The target is the DUF6318 domain-containing protein from Cellulomonas, and the binder is a minibinder of 81 residues.

Target sequence: MPPVPGTDPTTRPQRPAAFDGPADKESAGAIAEYYLHLFAYAAATHDLDEMKELTSSTCTYCNKLIDLIEQYEAEGVVTEGGAIRVDDIAVMDRSDTLFTATVTYTQAASREIGPGGDVVAEGSGGKRVHEIDVLKHEGSWVVTAWLSR
Starting binder sequence, the first parent sequence: PPFFDDDDPQFLADAIASLVSVLDRYLRRREEREDGGDDDGPSFDGAADEITEAEFNALVRQLASFLIAYIEIQRRGREAQ

Predicted starting complex, target first:
Amino acid sequence: MPPVPGTDPTTRPQRPAAFDGPADKESAGAIAEYYLHLFAYAAATHDLDEMKELTSSTCTYCNKLIDLIEQYEAEGVVTEGGAIRVDDIAVMDRSDTLFTATVTYTQAASREIGPGGDVVAEGSGGKRVHEIDVLKHEGSWVVTAWLSR
Amino acid sequence: PPFFDDDDPQFLADAIASLVSVLDRYLRRREEREDGGDDDGPSFDGAADEITEAEFNALVRQLASFLIAYIEIQRRGREAQ
């Protein structure tokens, strides 16, 4: 699978202006996109600080990914590849402060490399359509769900 | 620990709305997958949204807890007026 042109996953994403913006669909979409780049970044670097700060305990899939990244860090497993390009975002408001972003994105193939240099896992990459729920509460955004479509 | 404040009724209302939406979508997905889905553990490759029965039940219990707290706060707020 050829590499997906997109954001280098080892580059720390910058918080979008949406964090200081209103609770609306446009801001919610920007937060969801930022979160996807945070995932790619955390998978590549094991730096979970920002992802954990934004993740609600209610997001089962988010926390499974965080646990796996922690496991890989503990085992000395390094992830190569997995760059994400967001192709489309459609946002549905569920309330004045709760939004579901349906994100279509393409993920590059990836490999997990053990400390001895062996490949312990591979991902083929591909096109994904996922729902990411974001909630604005007391000036902060938080991700409350991440579901595949 | 939950990120929601049990004493803030707006916070609880937002948490409840989020959990209801999530549980409804998980239930719909389980019905759609019953005919052909085969679930794997978590992976970075964007595997299908997997939730175990135990994880689903934990979310249901969390929703029940938030509903009880919300109802209690609303009743006590009305009595204090």
């Amino acid at each position: 699978m050829p590499p997906v042109p997109g954001t280098d996953p080892t580059t720390r994403p910058q918080r979008p202006a949406a964090f200081d913006g209103p609770a609306d669909k446009e801001s919610a979409g920007a937060i969801a996109e930022y979160y996807l780049h945070l995932f790619a970044y955390a998978a590549a670097t094991h730096d979970l600080d920002e992802m954990k700060e934004l993740t609600s305990s209610t997001c089962t899939y988010c926390n499974k990914l965080i646990d796996l990244i922690e496991q890989y860090e503990a085992e000395g497993v390094v992830t190569e590849g997995g760059a994400i390009r967001v192709d489309d975002i459609a946002v549905m408001d569920r309330s004045d402060t709760l939004f579901t972003a349906t994100v279509t994105y393409t993920q590059a193939a990836s490999r997990e490399i053990g400390p001895g240099g062996d490949v312990v896992a591979e991902g083929s990459g591909g096109k994904r359509v996922h729902e990411i729920d974001v909630l604005k509460h007391e000036g902060s955004w938080v991700v409350t769900a991440w579901l595949s479509r | 620990p939950p990120f929601f404040d049990d004493d803030d009724p707006q916070f609880l209302a937002d948490a409840i709305a989020s959990l209801v939406s999530v549980l409804d979508r998980y239930l719909r997905r389980r019905e759609e997958r019953e005919d052909g889905g085969d679930d794997d553990g978590p992976s970075f490759d964007g595997a299908a949204d997997e939730i175990t029965e135990a994880e689903f039940n934990a979310l249901v219990r969390q929703l029940a807890s938030f509903l009880i707290a919300y109802i209690e706060i609303q009743r006590r707020g009305r009595e204090a007026q």

Every structure and every effect on binding described here is computed, not measured.

The R25G/I51L mutant is flagged for a possible affinity loss, as a prediction, and the parent sequence is kept. R25 lies on helix 1 of the binder, where it forms salt bridges with target E131 and D133, packs against L147 and sits near the like-charged R94. I51, in the loop before helix 2, packs on target T60. The mutant's interface is not predicted clearly enough to read new contacts. Glycine has no side chain to keep the salt bridges, which may contribute, but the two mutations are not separated.

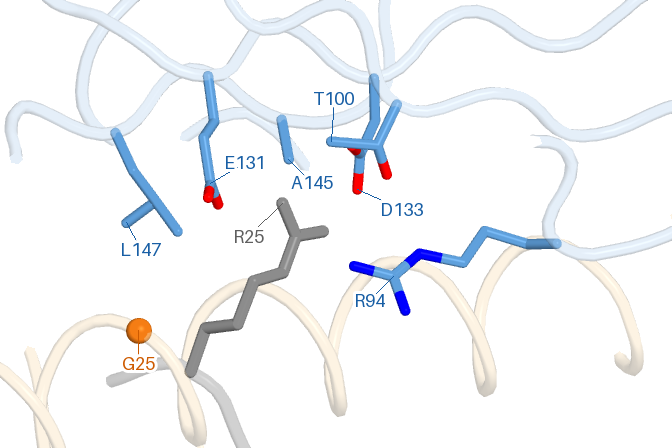
Close-up of R25G, with the old side chain gray, the new one orange and target residues R94, T100, E131, D133, A145 and L147 blue. Here and below, any dashes link polar atoms that lie close in one sampled model; the discussion ignores those that don't recur across predictions.

For the F4N/R25D mutant, predicted target affinity versus the parent sequence is lower, and the parent stays. F4, in the N-terminal loop, packs on target L135, and asparagine offers a smaller, polar side chain there. R25D places a negative charge where arginine pairs with E131 and D133. Repulsion between these acids is a plausible reason for the loss, although the mutant's own contacts cannot be read reliably and F4N may share the blame.

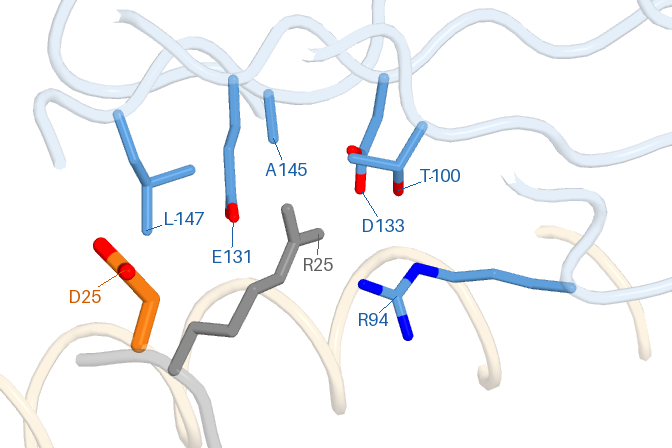
Close-up of R25D, laid onto the earlier design's pose, with target residues R94, T100, E131, D133, A145 and L147.

The E50P/I51R mutant is assessed for binding to the target, and is predicted to bind less strongly than the parent sequence, which remains in place. Both positions are in the loop leading into helix 2. The backbone of E50 hydrogen-bonds to target K64, while I51 packs on T60. Proline lacks the backbone N–H of other residues, and arginine swaps a greasy side chain for a charged one near K64. Either change could hurt; no dependable model of the mutant interface is available to tell them apart.

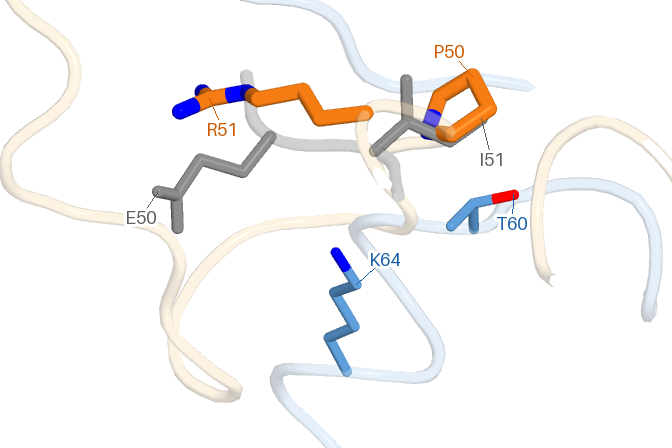
Close-up of I51R and E50P, laid onto the earlier design's pose, with target residues T60 and K64.

The predicted affinity conferred by F11L/L19H trails that of the parent sequence, so neither mutation is carried forward. Both residues are on helix 1: F11 packs on target H137, and L19 packs on T58. Leucine keeps position 11 hydrophobic but removes its aromatic ring, and histidine makes position 19 more polar. The loss of hydrophobic or aromatic packing may explain the result, but the mutant's contacts are too uncertain to show which substitution matters.

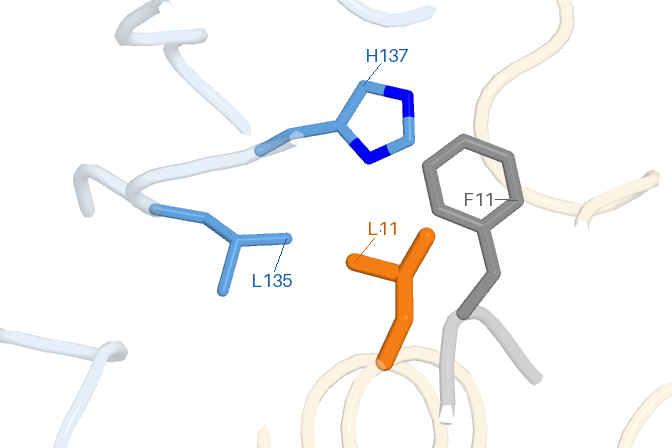
Close-up of F11L, with target residues L135 and H137.

The F44Y/E50D mutant is flagged as a possible no-op for affinity, again by prediction, and the parent sequence is retained. F44 is a loop residue packed among target F39, A43, L65, L68, I69 and Y72. Tyrosine keeps most of this packing, losing L65 and gaining E112. D50 keeps the backbone hydrogen bond to K64 that E50 makes, while D49 no longer packs on S148. The shared aromatic ring probably accounts for how well Y44 fits the same surroundings.

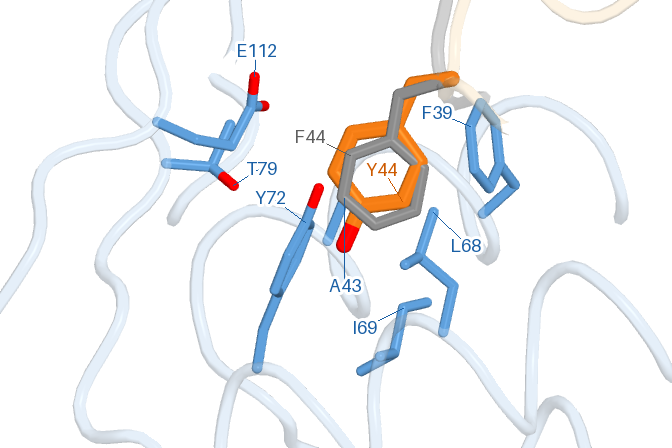
Close-up of F44Y, with target residues F39, A43, L68, I69, Y72, T79 and E112.

For the F3M/L59I mutant, predicted target affinity versus the parent sequence is lower; the parent is unchanged. F3 sits in the N-terminal loop and packs on target V142. L59, on helix 2, has only marginal contact with T58 and T60. Both replacements remain hydrophobic, so a simple polarity argument does not apply. The mutant lacks a trustworthy interface model, and the contacts leave the loss unexplained.

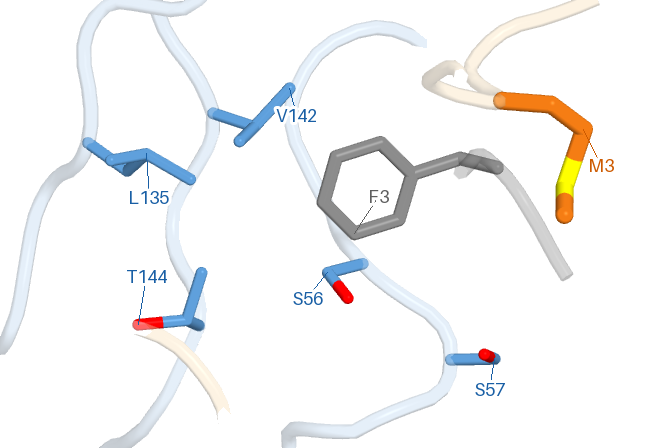
Close-up of F3M, with target residues S56, S57, L135, V142 and T144.

The D49Q/E55M mutant, assessed for binding to the target, is predicted to bind less strongly than the parent sequence and is not adopted. D49, a loop residue, packs on target L147 and S148 and hydrogen-bonds to S148 through its backbone. E55, on helix 2, packs on T60 and forms a salt bridge with K64. Uncharged methionine cannot make that salt bridge, a likely cost. The contribution of D49Q remains open, since the mutant's contacts are not resolved with confidence.

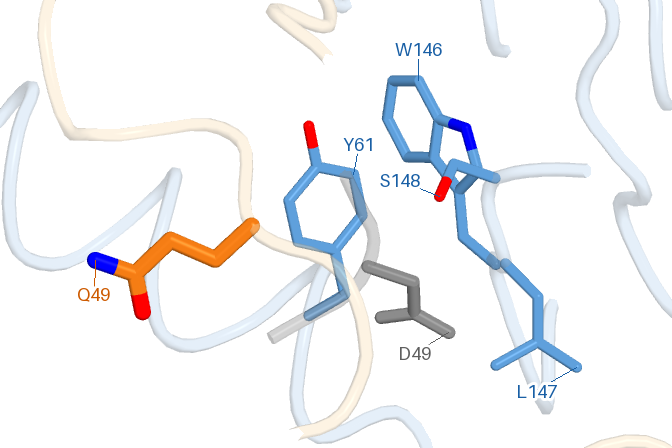
Close-up of D49Q, with target residues Y61, W146, L147 and S148.

The predicted affinity conferred by R25E/E50P trails that of the parent sequence, which stays as it is. On helix 1, R25E reverses the charge facing target E131 and D133. In the loop, E50P replaces a residue whose backbone hydrogen-bonds to K64. Charge repulsion at position 25 is a reasonable inference, but proline at position 50 is an equally open candidate, and the modelled interface is too unsure to decide.

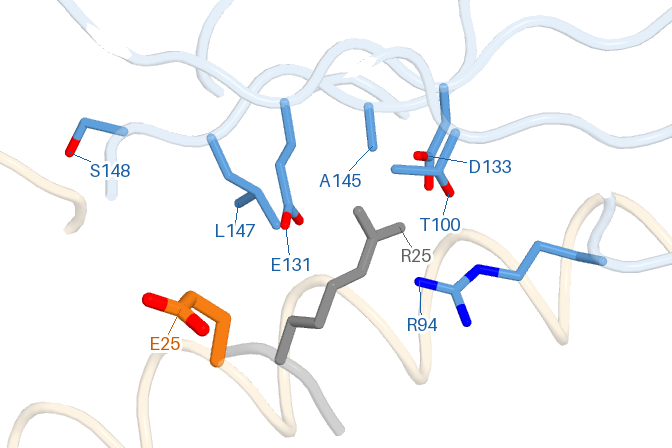
Close-up of R25E, with target residues R94, T100, E131, D133, A145, L147 and S148.

The F4E/S43T mutant is flagged for a possible affinity gain, as a prediction, and becomes the new parent sequence. In the N-terminal loop, F4 packs on target L135; E4 instead hydrogen-bonds to S57. In the loop between the helices, S43 makes only slight contact with Y61, L65 and L68, whereas the backbone of T43 hydrogen-bonds to Q107. D49 loses its packing on S148. The new polar contacts may outweigh the packing given up, though the two mutations are not tested apart.

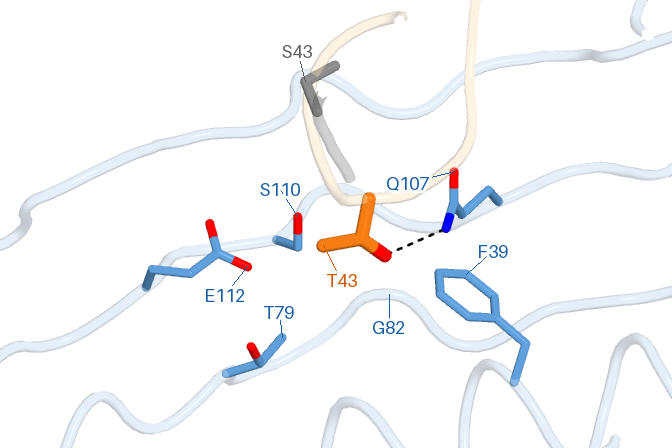
Close-up of S43T, with the old binder laid onto the new pose and target residues F39, T79, G82, Q107, S110 and E112.

For the F3Y/P42R mutant, predicted target affinity versus the parent sequence is similar, and the F4E/S43T parent is kept. Y3 still packs on target V142 and adds S56. P42, a loop residue, touches Y61, Q107 and R128 only lightly, and R42 has equally light contact with L68 and Y72. Nearby, D45 gains a salt bridge with R128. Retaining an aromatic ring at position 3 probably helps preserve its packing.

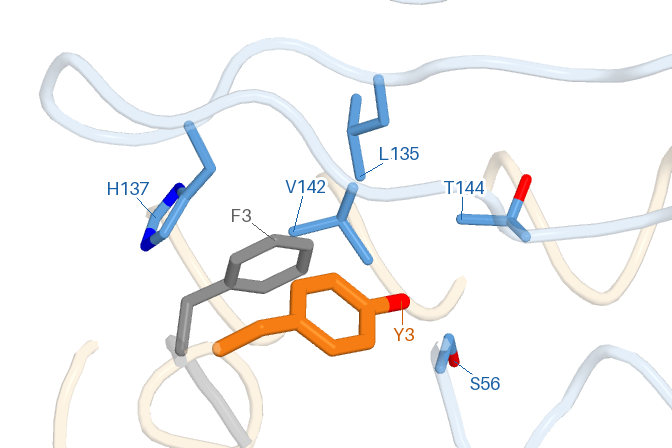
Close-up of F3Y, with target residues S56, L135, H137, V142 and T144.

The F3E/Q10E mutant is assessed for binding to the target, and is predicted to bind as strongly as the parent sequence, which is not replaced. F3 packs on target V142, but E3 has only faint contact with H137. Q10, at the start of helix 1, goes from slight contact with H137 to none that persists. Meanwhile P1 packs on E53, P2 on V142 and P42 on K64. These gains, especially the replacement contact with V142, may offset what F3 gives up.

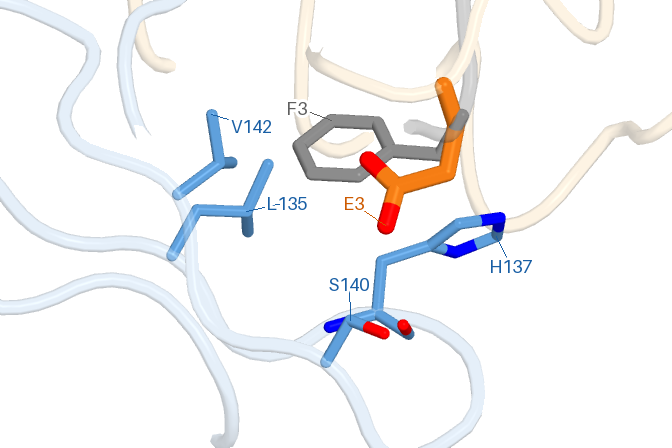
Close-up of F3E, with target residues L135, H137, S140 and V142.

The predicted affinity conferred by R29M equals that of the parent sequence, and the mutation is not carried forward. R29, on helix 1, packs on target L147 and S148 and hydrogen-bonds to S148, including its backbone. M29 keeps only the packing on L147. Elsewhere, R25 now packs on L147, I51 packs on T60 and D45 forms a salt bridge with R128, while F44 loses L65. Methionine's hydrophobic side chain suits L147, which may help balance the missing hydrogen bonds.

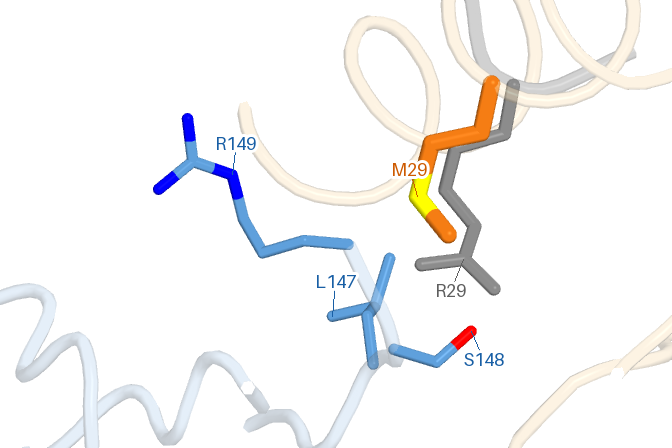
Close-up of R29M, with target residues L147, S148 and R149.

The D49A/E50I mutant is flagged as a possible no-op for affinity, on prediction alone, and the parent sequence stands. D49 hydrogen-bonds to target S148. A49 packs on Y61, L147 and S148, and its backbone hydrogen-bonds to S148. I50 keeps the backbone hydrogen bond to K64, and I51 gains packing on T60. Because the bonds at both positions can come from the backbone, loss of the two acidic side chains may matter little here.

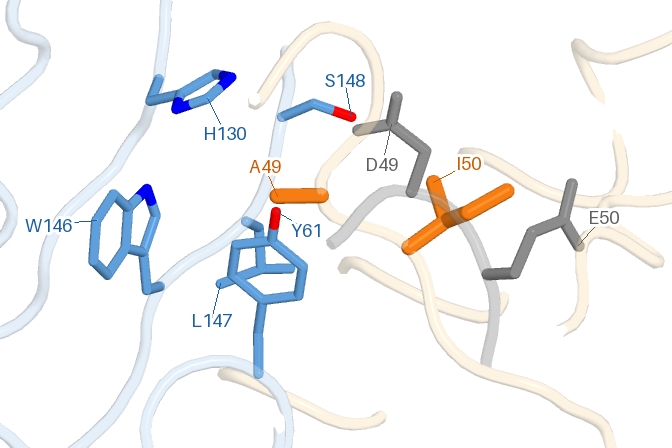
Close-up of D49A and E50I, with target residues Y61, H130, W146, L147 and S148.

For the R25G mutant, predicted target affinity versus the parent sequence is similar, so the parent remains. This is the helix 1 mutation seen earlier beside I51L, now alone and in a different parent. Its salt bridges with target E131 and D133 disappear, and G25 has no lasting contact. D14 gains a hydrogen bond to S95 and packing on L98, S18 gains a hydrogen bond to D133, and D49 loses its bond to S148. Removing the like charge near R94 and gaining contacts elsewhere may compensate for the lost salt bridges.

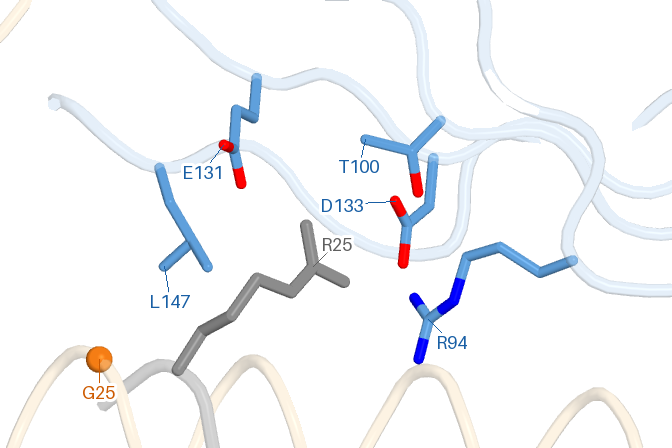
Close-up of R25G, with target residues R94, T100, E131, D133 and L147.

The V22Q/A47V mutant, assessed for binding to the target, is predicted to bind more strongly than the parent sequence and replaces it. V22, on helix 1, lies at the edge of target D133 and A145. Q22 packs on A145 and hydrogen-bonds to the backbones of T58 and T144. A47, in the loop, has slight contact with Y61 and K64, while V47 packs on Y61, K64, L65 and L68. S21, R25 and D40 also gain packing, on R94, L147 and R149 respectively. Valine's larger hydrophobic side chain plausibly suits L65 and L68, but the gain belongs to the pair as tested.

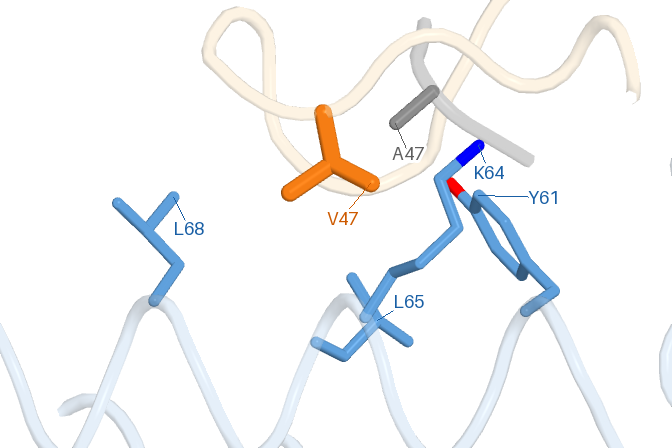
Close-up of A47V, with target residues Y61, K64, L65 and L68.

The predicted affinity conferred by A48T exceeds that of the parent sequence, and T48 is carried forward. Residue 48 is in the loop before helix 2, and its backbone hydrogen-bonds to target K64 both before and after the change. The visible gains are at neighboring T43, which now packs on L65 and hydrogen-bonds to Q107. Since T48 itself makes no new contact, the reason for the improvement remains unclear.

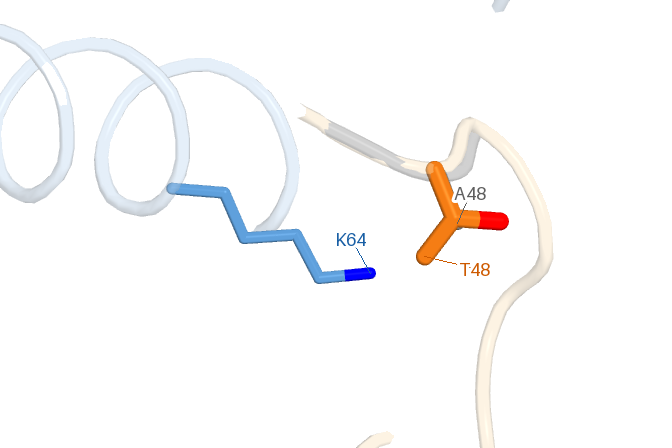
Close-up of A48T, with target residue K64.

The A15M/D39N mutant is flagged for a possible affinity gain, by prediction, and becomes the parent sequence. A15, on helix 1, has no lasting target contact, whereas M15 packs on target T58, L135 and T144. D39, in the loop, touches R149 only lightly, and N39 does the same. D14 also gains a hydrogen bond to S95. The longer, hydrophobic methionine probably accounts for the new packing, although the benefit is not isolated from D39N.

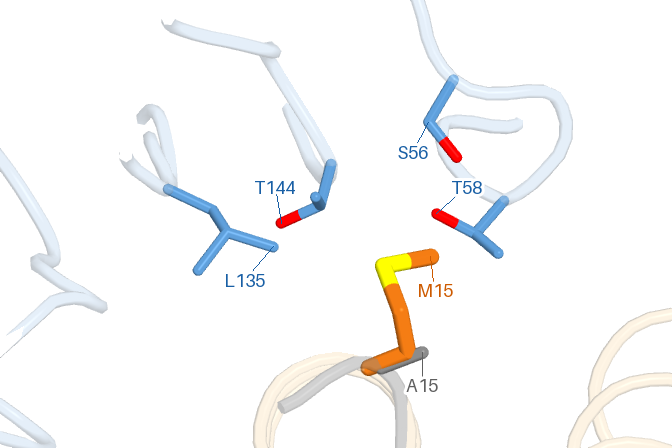
Close-up of A15M, with target residues S56, T58, L135 and T144.

For the Y26A/G77Y mutant, predicted target affinity versus the parent sequence is lower, and both mutations are dropped. Y26, on helix 1, packs on target L147; A26 has no lasting contact. Position 77, on helix 2, lacks one with either residue. F44 gains a backbone hydrogen bond to Y61 and D49 packs on Y61, but R33 and D40 lose hydrogen bonds to the backbone of R149, and D40 its packing there. Loss of the large aromatic side chain at position 26 is the likelier reason, though G77Y is not tested alone.

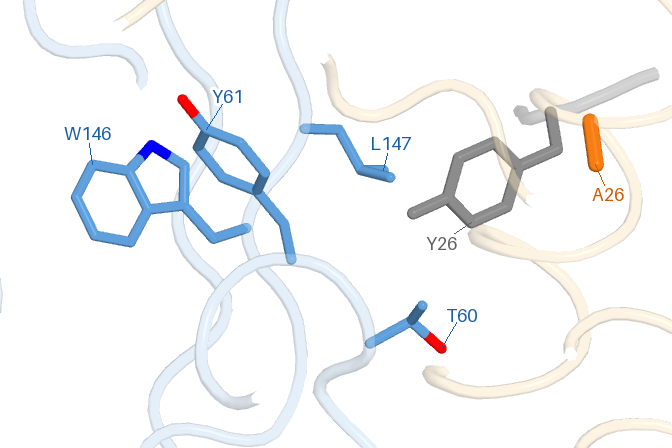
Close-up of Y26A, with target residues T60, Y61, W146 and L147.

The F11Y/P42K mutant is assessed for binding to the target, and is predicted to bind less strongly than the parent sequence, which is kept. On helix 1, Y11 still packs on target L135 and H137, as F11 does. In the loop, K42 keeps the backbone hydrogen bond to R128 but loses the packing of P42 on Y61. T43 and D49 gain hydrogen bonds to Y61 and the S148 backbone, while R29, R33 and D40 lose theirs to S148 and the backbones of R149 and V129. The lysine also brings positive charge near R128, a possible penalty, but the pair does not isolate it.

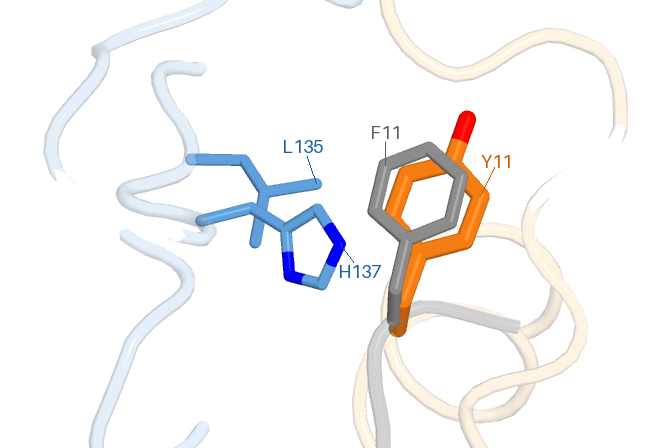
Close-up of F11Y, with target residues L135 and H137.

The best design is therefore the parent sequence carrying F4E, S43T, V22Q, A47V, A48T, A15M and D39N, and it is predicted to bind far more strongly than the starting design.

Final binder sequence: PPFEDDDDPQFLADMIASLVSQLDRYLRRREEREDGGDNDGPTFDGVTDEITEAEFNALVRQLASFLIAYIEIQRRGREAQ

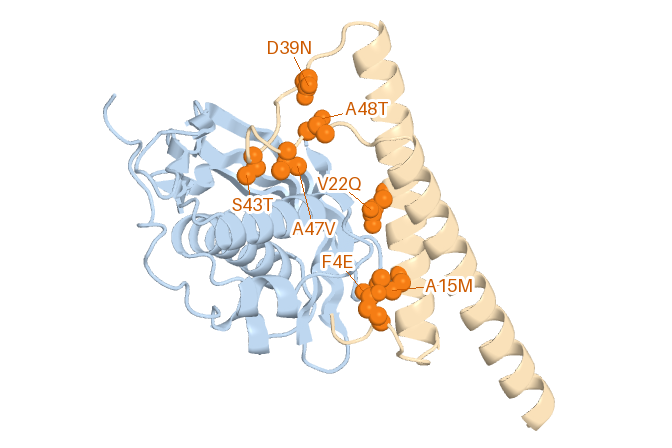
The whole final complex, with the target pale blue, the binder pale orange and the side chains that differ from the start shown as orange spheres.

The predictions favor a binder that lines helix 1 with hydrophobic side chains toward the target and places polar groups around them. F11 and M15 pack near L135, L19 on T58 and Y26 on L147. Q22 adds hydrogen bonds to the target backbone. Changes at positions 11, 19 and 26 are all predicted to weaken binding, but always alongside another mutation. R25 suits the acidic pair E131 and D133; glycine alone is tolerated in one parent, while both acidic replacements occur in weaker mutants. R29 can give way to methionine without a predicted loss.

In the loops, F44 fills a largely hydrophobic pocket, where tyrosine is also accepted, and V47 extends that packing onto L65 and L68. E4 and T43 supply polar contacts with the target. Position 3 is more permissive: tyrosine and glutamate are tolerated, but methionine appears in a weaker pair. At position 50 the backbone contact with K64 seems to matter more than the side chain, since aspartate and isoleucine keep it without a predicted loss.

What the predictions advise against is negative charge at position 25, proline at position 50, and loss of the aromatic side chain at position 26. Caution also applies to replacing E55, which pairs with K64, or I51, which can pack on T60. Each of these warnings rests on mutations made in pairs, so they are best read as leads for single-mutation tests.